# Mutating an antibody Fv against the response regulator MtrA

The target was the DNA-binding response regulator MtrA from Nitrososphaerota, possibly a single domain of it: MTIRKILIIDDESDIAFVFKIILEEKGFVANVYNDPFIALSGYKPCYYALVMIDLRLPGMTGFELYNQLRKIDNITKICFLTSSEQFHKQYRSNEFQDFDPNLFIQKPVEITVLIDKITKIIEM

The starting Fv had these heavy and light chains: VH: QVQLQQSGPELVRPGVSVKISCKGSGYNFTDYGIHWVKQSHAESLEWIGVIIPATGLTNYNQKFKDKATMTVDISSSTAYLELARLTSEDSAIYYCARNEPGNPPFIYWGQGTLVTVSS VL: DIVMTQTPKFLLVSAGDKVTITCKASQSINNDLTWYQQKPGQSPKLLIYYASNRHTGVPDRFTGSGYGTDFTFTISTVQAEDLAVYFCQQAKYLPMTFGGGTKVEIK

Structure prediction before any mutation:
């Protein structure tokens, strides 16, 4: 059995830590970074089964981080974490329209819904 | 075997610039960021910044943004730190360093480059 | 910037003594705290990451603990080769910041 690794990049460290605990209880290995530049500096292409990016990050947006990652890894699955307010305001932006809506996970999210969504994204 | 090999010591006069190199070997150079750290004396370590070789993206400690310029040459697997308008306060050992996925910075360190600014 | 306050600055000990070094962060860094050893004339070497995990090959006399703002590093039975400066570091937030270092000498 190959243990699947998930990368979480979210500046809300308490929430990201809770996601890490939940994922590890479900048998994943979860790495958390609260800063996008630190996450990029240690990123290895094709190492993670899934990368989860919060859209609000210090120093760049989650979409900007996505673009940086795609310069070095065009295979690994990437999804986005959004707030209810951010999702509503950003829905009409061109950036949201470029992505499959199933790649967005709106916070707060119930544990069973989170696991179902990420499992479907990994298996796509 | 991951290795970061730095250029040799520099003895320079105030007001000039110096460019330090850090050659990465034993891994795919474009996969990982290169960080720079200044050690002014035995107890003083300061993070200068990071450069992402694959993209050229940089982030500088605000303290060093007008002093330091980080660049890379992907073809030679070499990162560079240029220090401008040197003063005696710039005399230090300068390290390059690299991390790995899931580990904290910095598992791999260069051997250090001593820069001495003399009047 | 997160200030890392490391104490003590200096320890003179005998072989076999217990060494205790503390780091206090100016705000919570959860467990994102790293300890380095720097022997004279060498680059820093990683000892402990995420507050308590020993890096591969690090002897079990080196331990770390803590969460939030208060962190402790311990050498249970100090040996002559442990003469070094020890640093803590946080890497949760940029700029990364280091503690002021603790010089350990063996008499």
């Amino acid at each position: 059995m190959t243990i699947r690794k998930i990368l979480i990049i979210d500046d809300e460290s308490d929430i990201a830590f809770v996601f890490k605990i939940i994922l590890e209880e479900k048998g994943f290995v979860a790495n958390v970074y609260n800063d996008p530049f630190i996450a990029l500096s240690g990123y290895k292409p094709c190492y993670y089964a899934l990368v989860m990016i919060d859209l609000r990050l210090p120093g760049m947006t989650g979409f900007e981080l996505y673009n940086q990652l795609r310069k070095i890894d065009n295979i690994t699955k990437i999804c986005f974490l959004t707030s209810s307010e951010q999702f509503h305001k950003q829905y009409r932006s061109n950036e949201f329209q470029d992505f499959d809506p199933n790649l967005f996970i709106q916070k707060p999210v119930e544990i069973t819904v989170l696991i179902d969504k990420i499992t479907k994204i990994i298996e796509m | 075997q991951v290795q970061l090999q730095q250029s040799g010591p520099e003895l320079v006069r105030p007001g000039v610039s110096v460019k330090i190199s850090c050659k990465g070997s034993g891994y795919n150079f474009t996969d990982y960021g290169i960080h720079w750290v200044k050690q002014s004396h035995a107890e003083s370590l300061e993070w200068i910044g990071v450069i992402i070789p694959a993209t050229g993206l940089t982030n500088y400690n605000q303290k060093f943004k007008d002093k330091a310029t980080m660049t890379v040459d992907i073809s030679s697997s070499t990162a560079y730190l240029e220090l401008a308008r040197l003063t005696s306060e710039d005399s230090a050992i300068y390290y390059c360093a690299r991390n790995e996925p899931g580990n904290p910075p910095f598992i791999y360190w260069g051997q250090g480059t001593l820069v001495t600014v003399s009047s | 910037d997160i200030v890392m306050t490391q104490t003590p600055k200096f320890l003179l000990v005998s072989a076999g003594d217990k060494v205790t070094i503390t780091c206090k962060a100016s705000q919570s860094i959860n467990n994102d705290l790293t300890w380095y050893q720097q022997k004279p004339g060498q680059s820093p070497k990683l000892l402990i990451y995420y507050a308590s995990n020993r890096h591969t090959g690090v002897p079990d006399r080196f331990t770390g603990s803590g969460y939030g703002t208060d962190f402790t590093f311990t050498i249970s039975t100090v040996q002559a080769e442990d003469l070094a400066v020890y640093f803590c570091q946080q890497a949760k937030y940029l700029p990364m910041t280091f503690g002021g270092g603790t010089k350990v000498e063996i008499k």

The site centred on the target helix carrying F37, I38, L40, S41 and G42. Heavy-chain loops surrounded S41 and reached a second target helix at Q68, K71 and I72, while light-chain CDR-L3 met target S13, N34, D35, F37 and I38. Numbering is sequential along each chain rather than by antibody convention.

All structures and outcomes here were computed, not measured. Each step was compared with the baseline, the best design up to that point.

## Heavy-chain L57I and N103H

Heavy-chain L57 rested on target F37 and Q68, while N103 only grazed target Y33. The L57I/N103H variant was predicted to bind about equally, and the baseline stood. Isoleucine kept both contacts and histidine remained peripheral, so little chemistry seems to have changed.

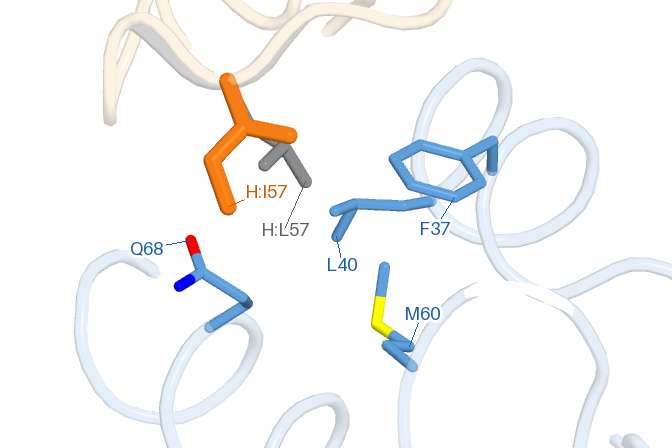
Heavy-chain L57I beside target F37, L40, M60 and Q68, with the old side chain gray, the new one orange and target residues blue. Dashes in these pictures mark polar contacts in a single prediction; a bond that most other predictions lack is treated as absent in the text.

## Light-chain L94V

Light-chain L94, in CDR-L3, lay against target D35, F37 and I38. Given L94V, the model expected essentially unaltered binding, and the mutation was not kept. The shorter valine held D35 and I38 but lost F37, and heavy-chain T55 stopped packing against target Q68, apparently at little cost.

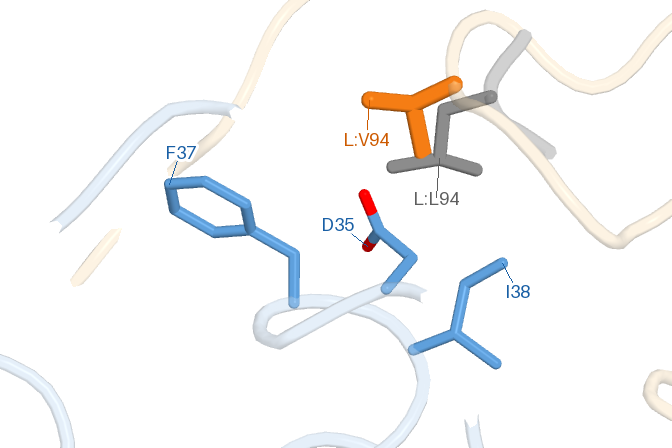
Light-chain L94V with target D35, F37 and I38.

## Heavy-chain Y32E and L57T, light-chain N30K

Heavy-chain Y32 touched target G42, heavy-chain L57 covered target F37 and Q68, and light-chain N30 brushed target S13 and D14. Together, Y32E, L57T and N30K produced looser predicted binding and were dropped.

E32 still touched G42, T57 kept F37 and hydrogen-bonded to Q68, and K30 formed a salt bridge with D14. Heavy-chain D31 also paired with target K44, but heavy-chain N99 lost its hydrogen bond to target S41. Exposed salt bridges may have repaid too little for that loss, though no single mutation can be blamed.

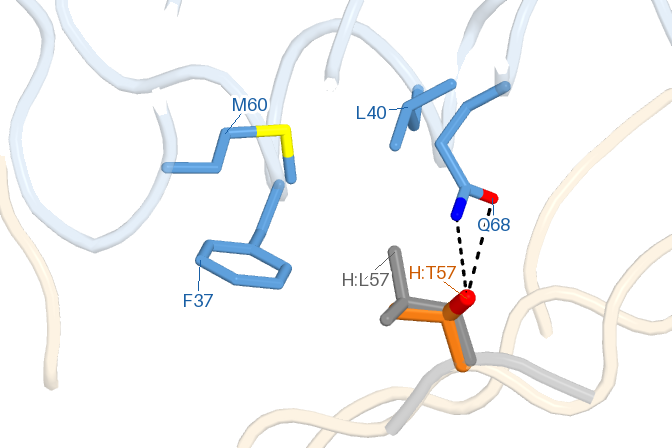
Heavy-chain L57T with target F37, L40, M60 and Q68.

## Heavy-chain N59M

Heavy-chain N59, in CDR-H2, sat against target F37. The predicted consequence of N59M was weakened binding, so it was set aside. Methionine still met F37, but light-chain L94 no longer did, and the bond from heavy-chain N99 to target S41 disappeared again. The cost probably lay in these disturbed neighbours.

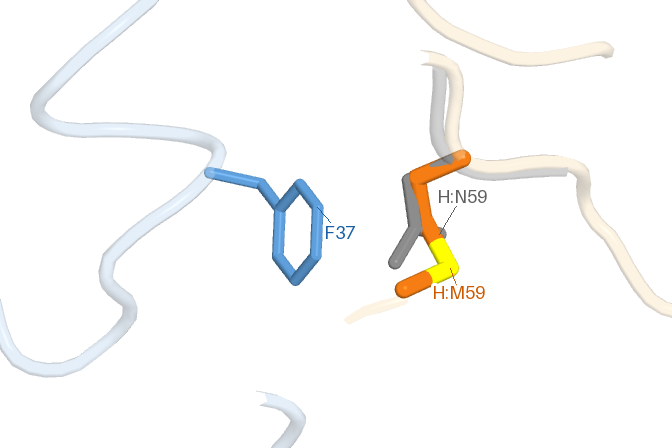
Heavy-chain N59M against target F37.

## Heavy-chain Y32F and P101V

Heavy-chain Y32 contacted target G42, and P101 in CDR-H3 contacted target K44 and Y47. Y32F with P101V came out at roughly equal predicted affinity, leaving the baseline in place. Both replacements kept those contacts, suggesting that neither the tyrosine hydroxyl nor the proline ring was essential.

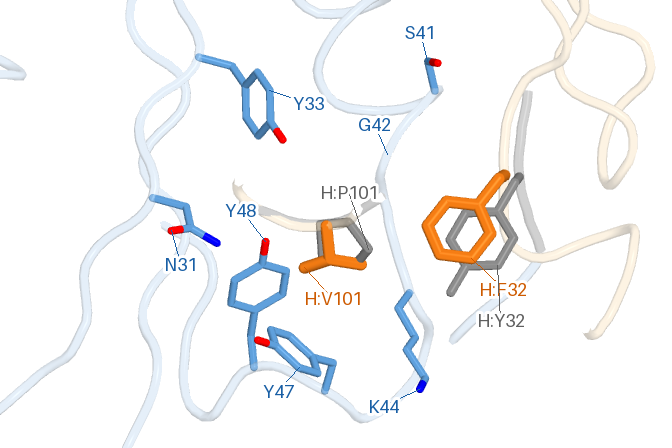
Heavy-chain P101V and Y32F among target N31, Y33, S41, G42, K44, Y47 and Y48.

## Heavy-chain D31N and G33M

In CDR-H1, heavy-chain D31 leaned on target P45, and G33 made a backbone-to-backbone hydrogen bond with target S41. The D31N/G33M variant was predicted to bind far worse and was rejected. It could not be placed reliably on the target. Methionine may have obstructed the close backbone approach, although D31N could have contributed.

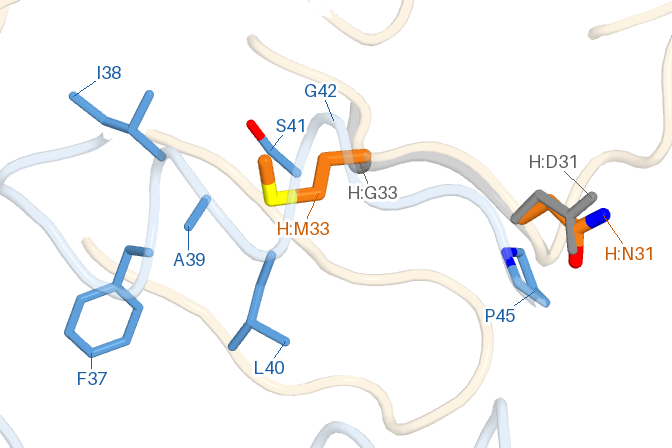
Heavy-chain G33M and D31N laid onto the earlier design's pose, near target F37 to G42 and P45.

## Heavy-chain G33H

This step altered only heavy-chain G33, the backbone partner of target S41. Given G33H, the model expected greatly diminished binding, and glycine stayed. Again no dependable bound arrangement emerged, most likely because a ring had no room where the two backbones met.

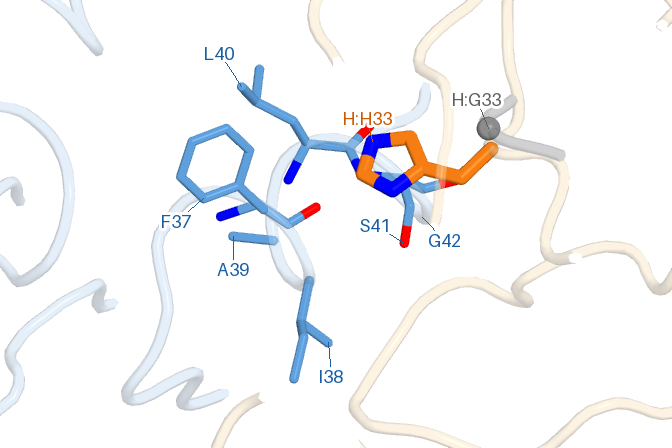
Heavy-chain G33H laid onto the earlier design's pose, beside target F37 to G42.

## Heavy-chain G33K

Heavy-chain G33K put a flexible, charged side chain at the same contact with target S41. Against the baseline, it produced much looser predicted binding and was discarded. Its placement was also uncertain. Since lysine and histidine each did this alone, the likely problem was bulk itself.

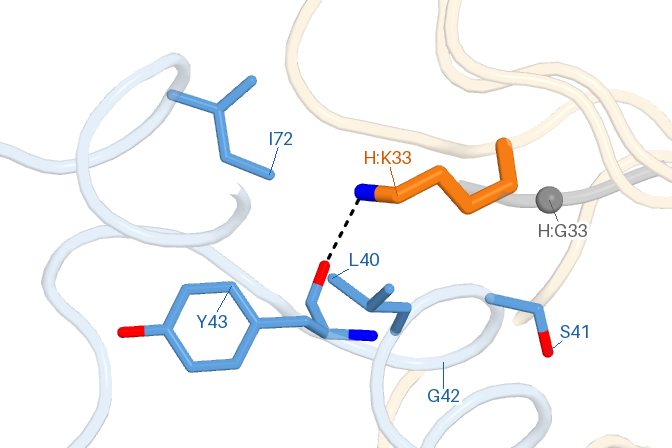
Heavy-chain G33K with target L40, S41, G42, Y43 and I72.

## Heavy-chain V50I

Heavy-chain V50, in CDR-H2, made only glancing contact with target F37 and S41. The computed consequence of V50I was severely weakened binding, so valine remained. Isoleucine pressed on S41, while heavy-chain I52, Y32 and P101 lost their packing against target S41, G42 and Y47, respectively. One extra methylene seems to have wedged the surfaces apart.

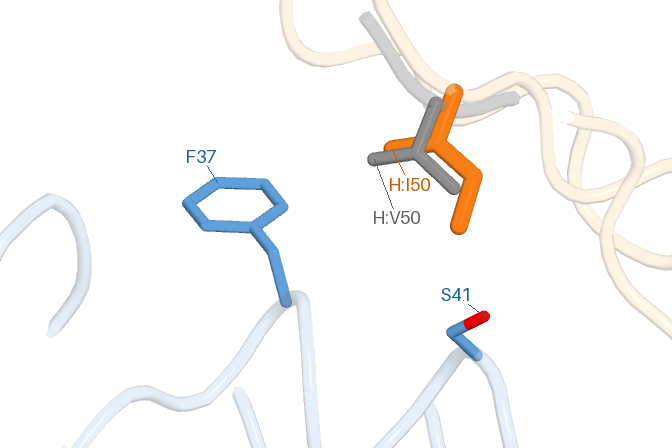
Heavy-chain V50I with target F37 and S41.

## Heavy-chain T55I, light-chain D32Y and Y93R

Heavy-chain T55 hydrogen-bonded to target Q68 and lay against Q68 and K71. Light-chain D32 had no persistent contact, and light-chain Y93 skimmed target S13. T55I, D32Y and Y93R together brought a predicted affinity gain and became the baseline.

I55 gave up the hydrogen bond but extended its packing to target I72. Light-chain Y32 met target F17 and hydrogen-bonded to the backbone of target V32, light-chain N30 also reached F17, and R93 only grazed target D11 and I38. Heavy-chain Y32 and A54 lost target G42 and I72, respectively. Covering more nonpolar surface plausibly explained the gain, but the mutations were not separated.

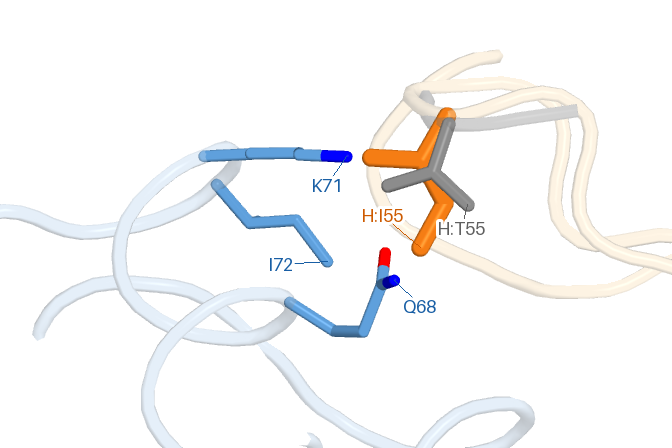
Heavy-chain T55I with target Q68, K71 and I72.

## Light-chain L94V on the new baseline

Light-chain L94 still lay against target D35, F37 and I38. This time the L94V variant was predicted to bind better, and it was carried forward. Valine retained all these contacts and added a backbone hydrogen bond to D35. With R93 now adjacent, the smaller side chain may have let the loop settle closer, which would explain why the same mutation had been neutral earlier.

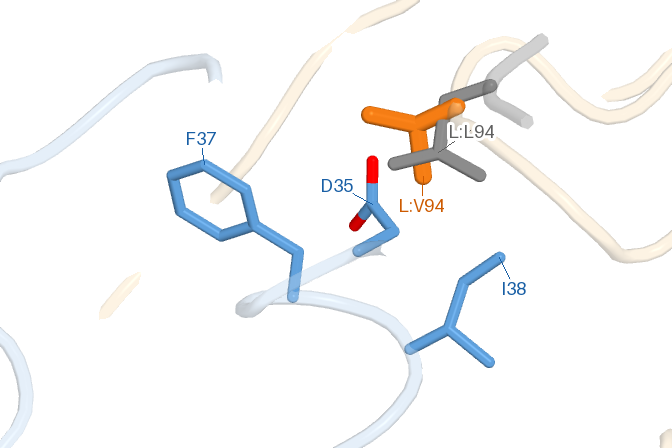
Light-chain L94V beside target D35, F37 and I38.

## Heavy-chain G33Y and P101Y, light-chain R93V

Heavy-chain G33 held its backbone bond to target S41, and P101 touched target Y47. Light-chain R93 by now bonded to the backbone of target D11 and lay on target P58. Given G33Y, P101Y and R93V, the model expected sharply diminished binding, and none was kept. No reliable complex emerged. Tyrosine at heavy-chain 33 was the obvious suspect, leaving the other mutations unjudged.

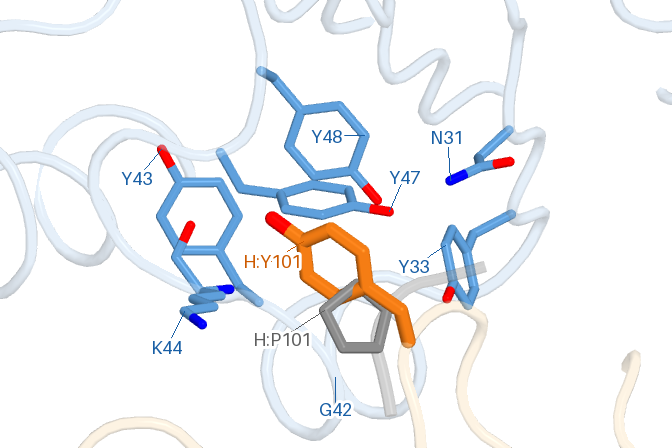
Heavy-chain P101Y laid onto the earlier design's pose, near target N31, Y33, G42, Y43, K44, Y47 and Y48.

## Heavy-chain Y32F and P53T

Heavy-chain Y32 now barely reached target S41 and K44, and P53 made no lasting contact. Compared with the baseline, Y32F with P53T produced tighter predicted binding, and both were adopted. F32 settled against target G42 and K44, and heavy-chain D31 regained target P45. T53 stayed off the target, so any effect was presumably through loop shape. Y32F had been part of a neutral pair before and cannot take sole credit.

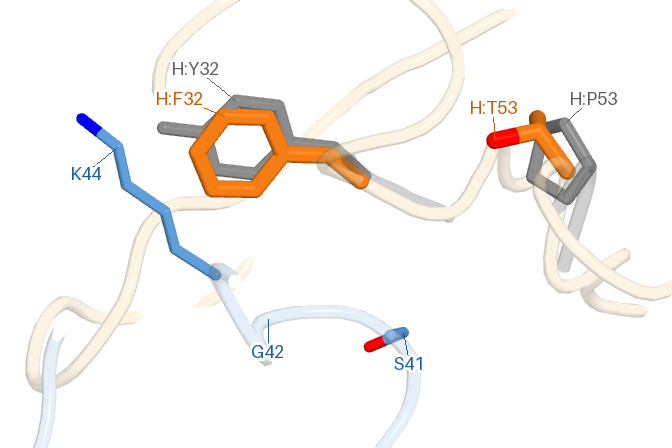
Heavy-chain Y32F and P53T with target S41, G42 and K44.

## Heavy-chain G33Q and N59S

Heavy-chain G33 was still bonded to the backbone of target S41, and N59 touched target F37. The predicted consequence of G33Q with N59S was greatly weakened binding, and the baseline stood.

S59 kept F37, while Q33 lay on S41 and bonded to the backbone of target Y43. New contacts appeared elsewhere, but the backbone bond to S41 vanished, heavy-chain H35 lost S41 altogether, and heavy-chain F32 left target G42. Glutamine probably displaced the central serine, although N59S was not tested alone.

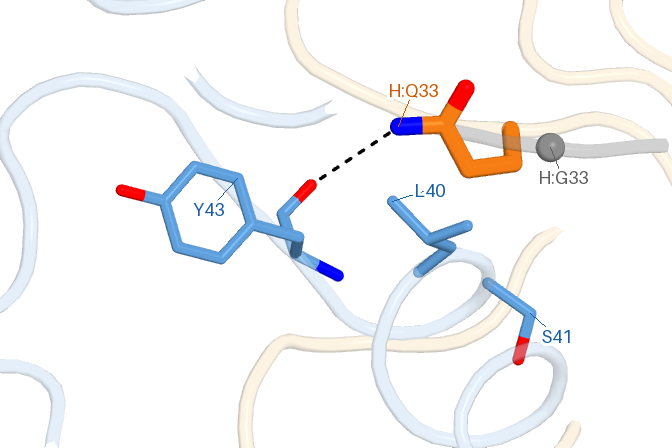
Heavy-chain G33Q with target L40, S41 and Y43.

## Heavy-chain N59R

Heavy-chain N59R replaced the asparagine resting on target F37. Predicted affinity stayed about level, and the mutation was not retained. Arginine kept the F37 contact with no other changes, so length alone was unlikely to explain methionine's earlier penalty.

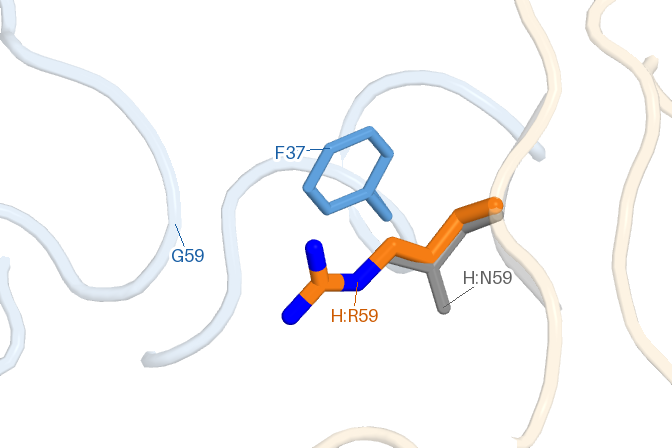
Heavy-chain N59R with target F37 and G59.

## The best design

The best design carried heavy-chain Y32F, P53T and T55I with light-chain D32Y, Y93R and L94V. It was predicted to bind far better than the starting Fv, through a confidently modelled interface.

Its sequences were: VH: QVQLQQSGPELVRPGVSVKISCKGSGYNFTDFGIHWVKQSHAESLEWIGVIITAIGLTNYNQKFKDKATMTVDISSSTAYLELARLTSEDSAIYYCARNEPGNPPFIYWGQGTLVTVSS VL: DIVMTQTPKFLLVSAGDKVTITCKASQSINNYLTWYQQKPGQSPKLLIYYASNRHTGVPDRFTGSGYGTDFTFTISTVQAEDLAVYFCQQAKRVPMTFGGGTKVEIK

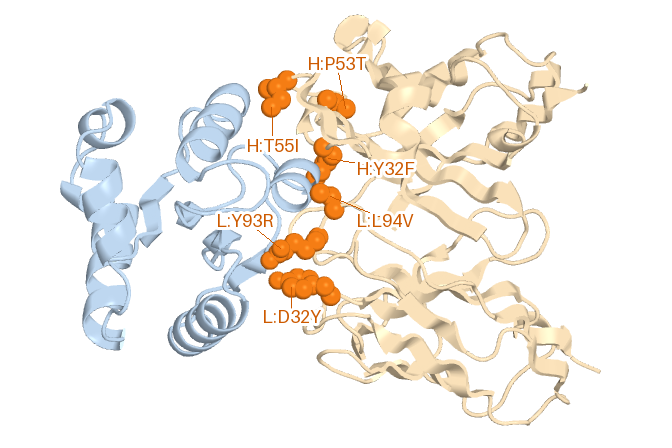
The whole final complex, with the target pale blue, the binder pale orange and side chains that differ from the start as orange spheres.

## What MtrA wants from a binder

The predictions favored a close fit around target S41: glycine at heavy-chain 33 for the backbone bond, H35 and N99 as polar partners, I52 for packing, and valine rather than isoleucine at 50.

Around that centre, they favored largely nonpolar cover. Heavy-chain I55 lay on target Q68, K71 and I72, heavy-chain L57 on target F37 and Q68, and heavy-chain F32 on target G42 and K44. Light-chain Y32 offered a ring to target F17 and a hydrogen bond to the target V32 backbone. Of these, I55, F32 and Y32 were supported only in combinations. A compact valine at light-chain 94 suited target D35, F37 and I38 once the surrounding mutations were present.

The predictions argued against added bulk at heavy-chain 33 or 50, against methionine at heavy-chain 59, and against gaining peripheral polar contacts at the expense of the hydrogen bonds to target S41.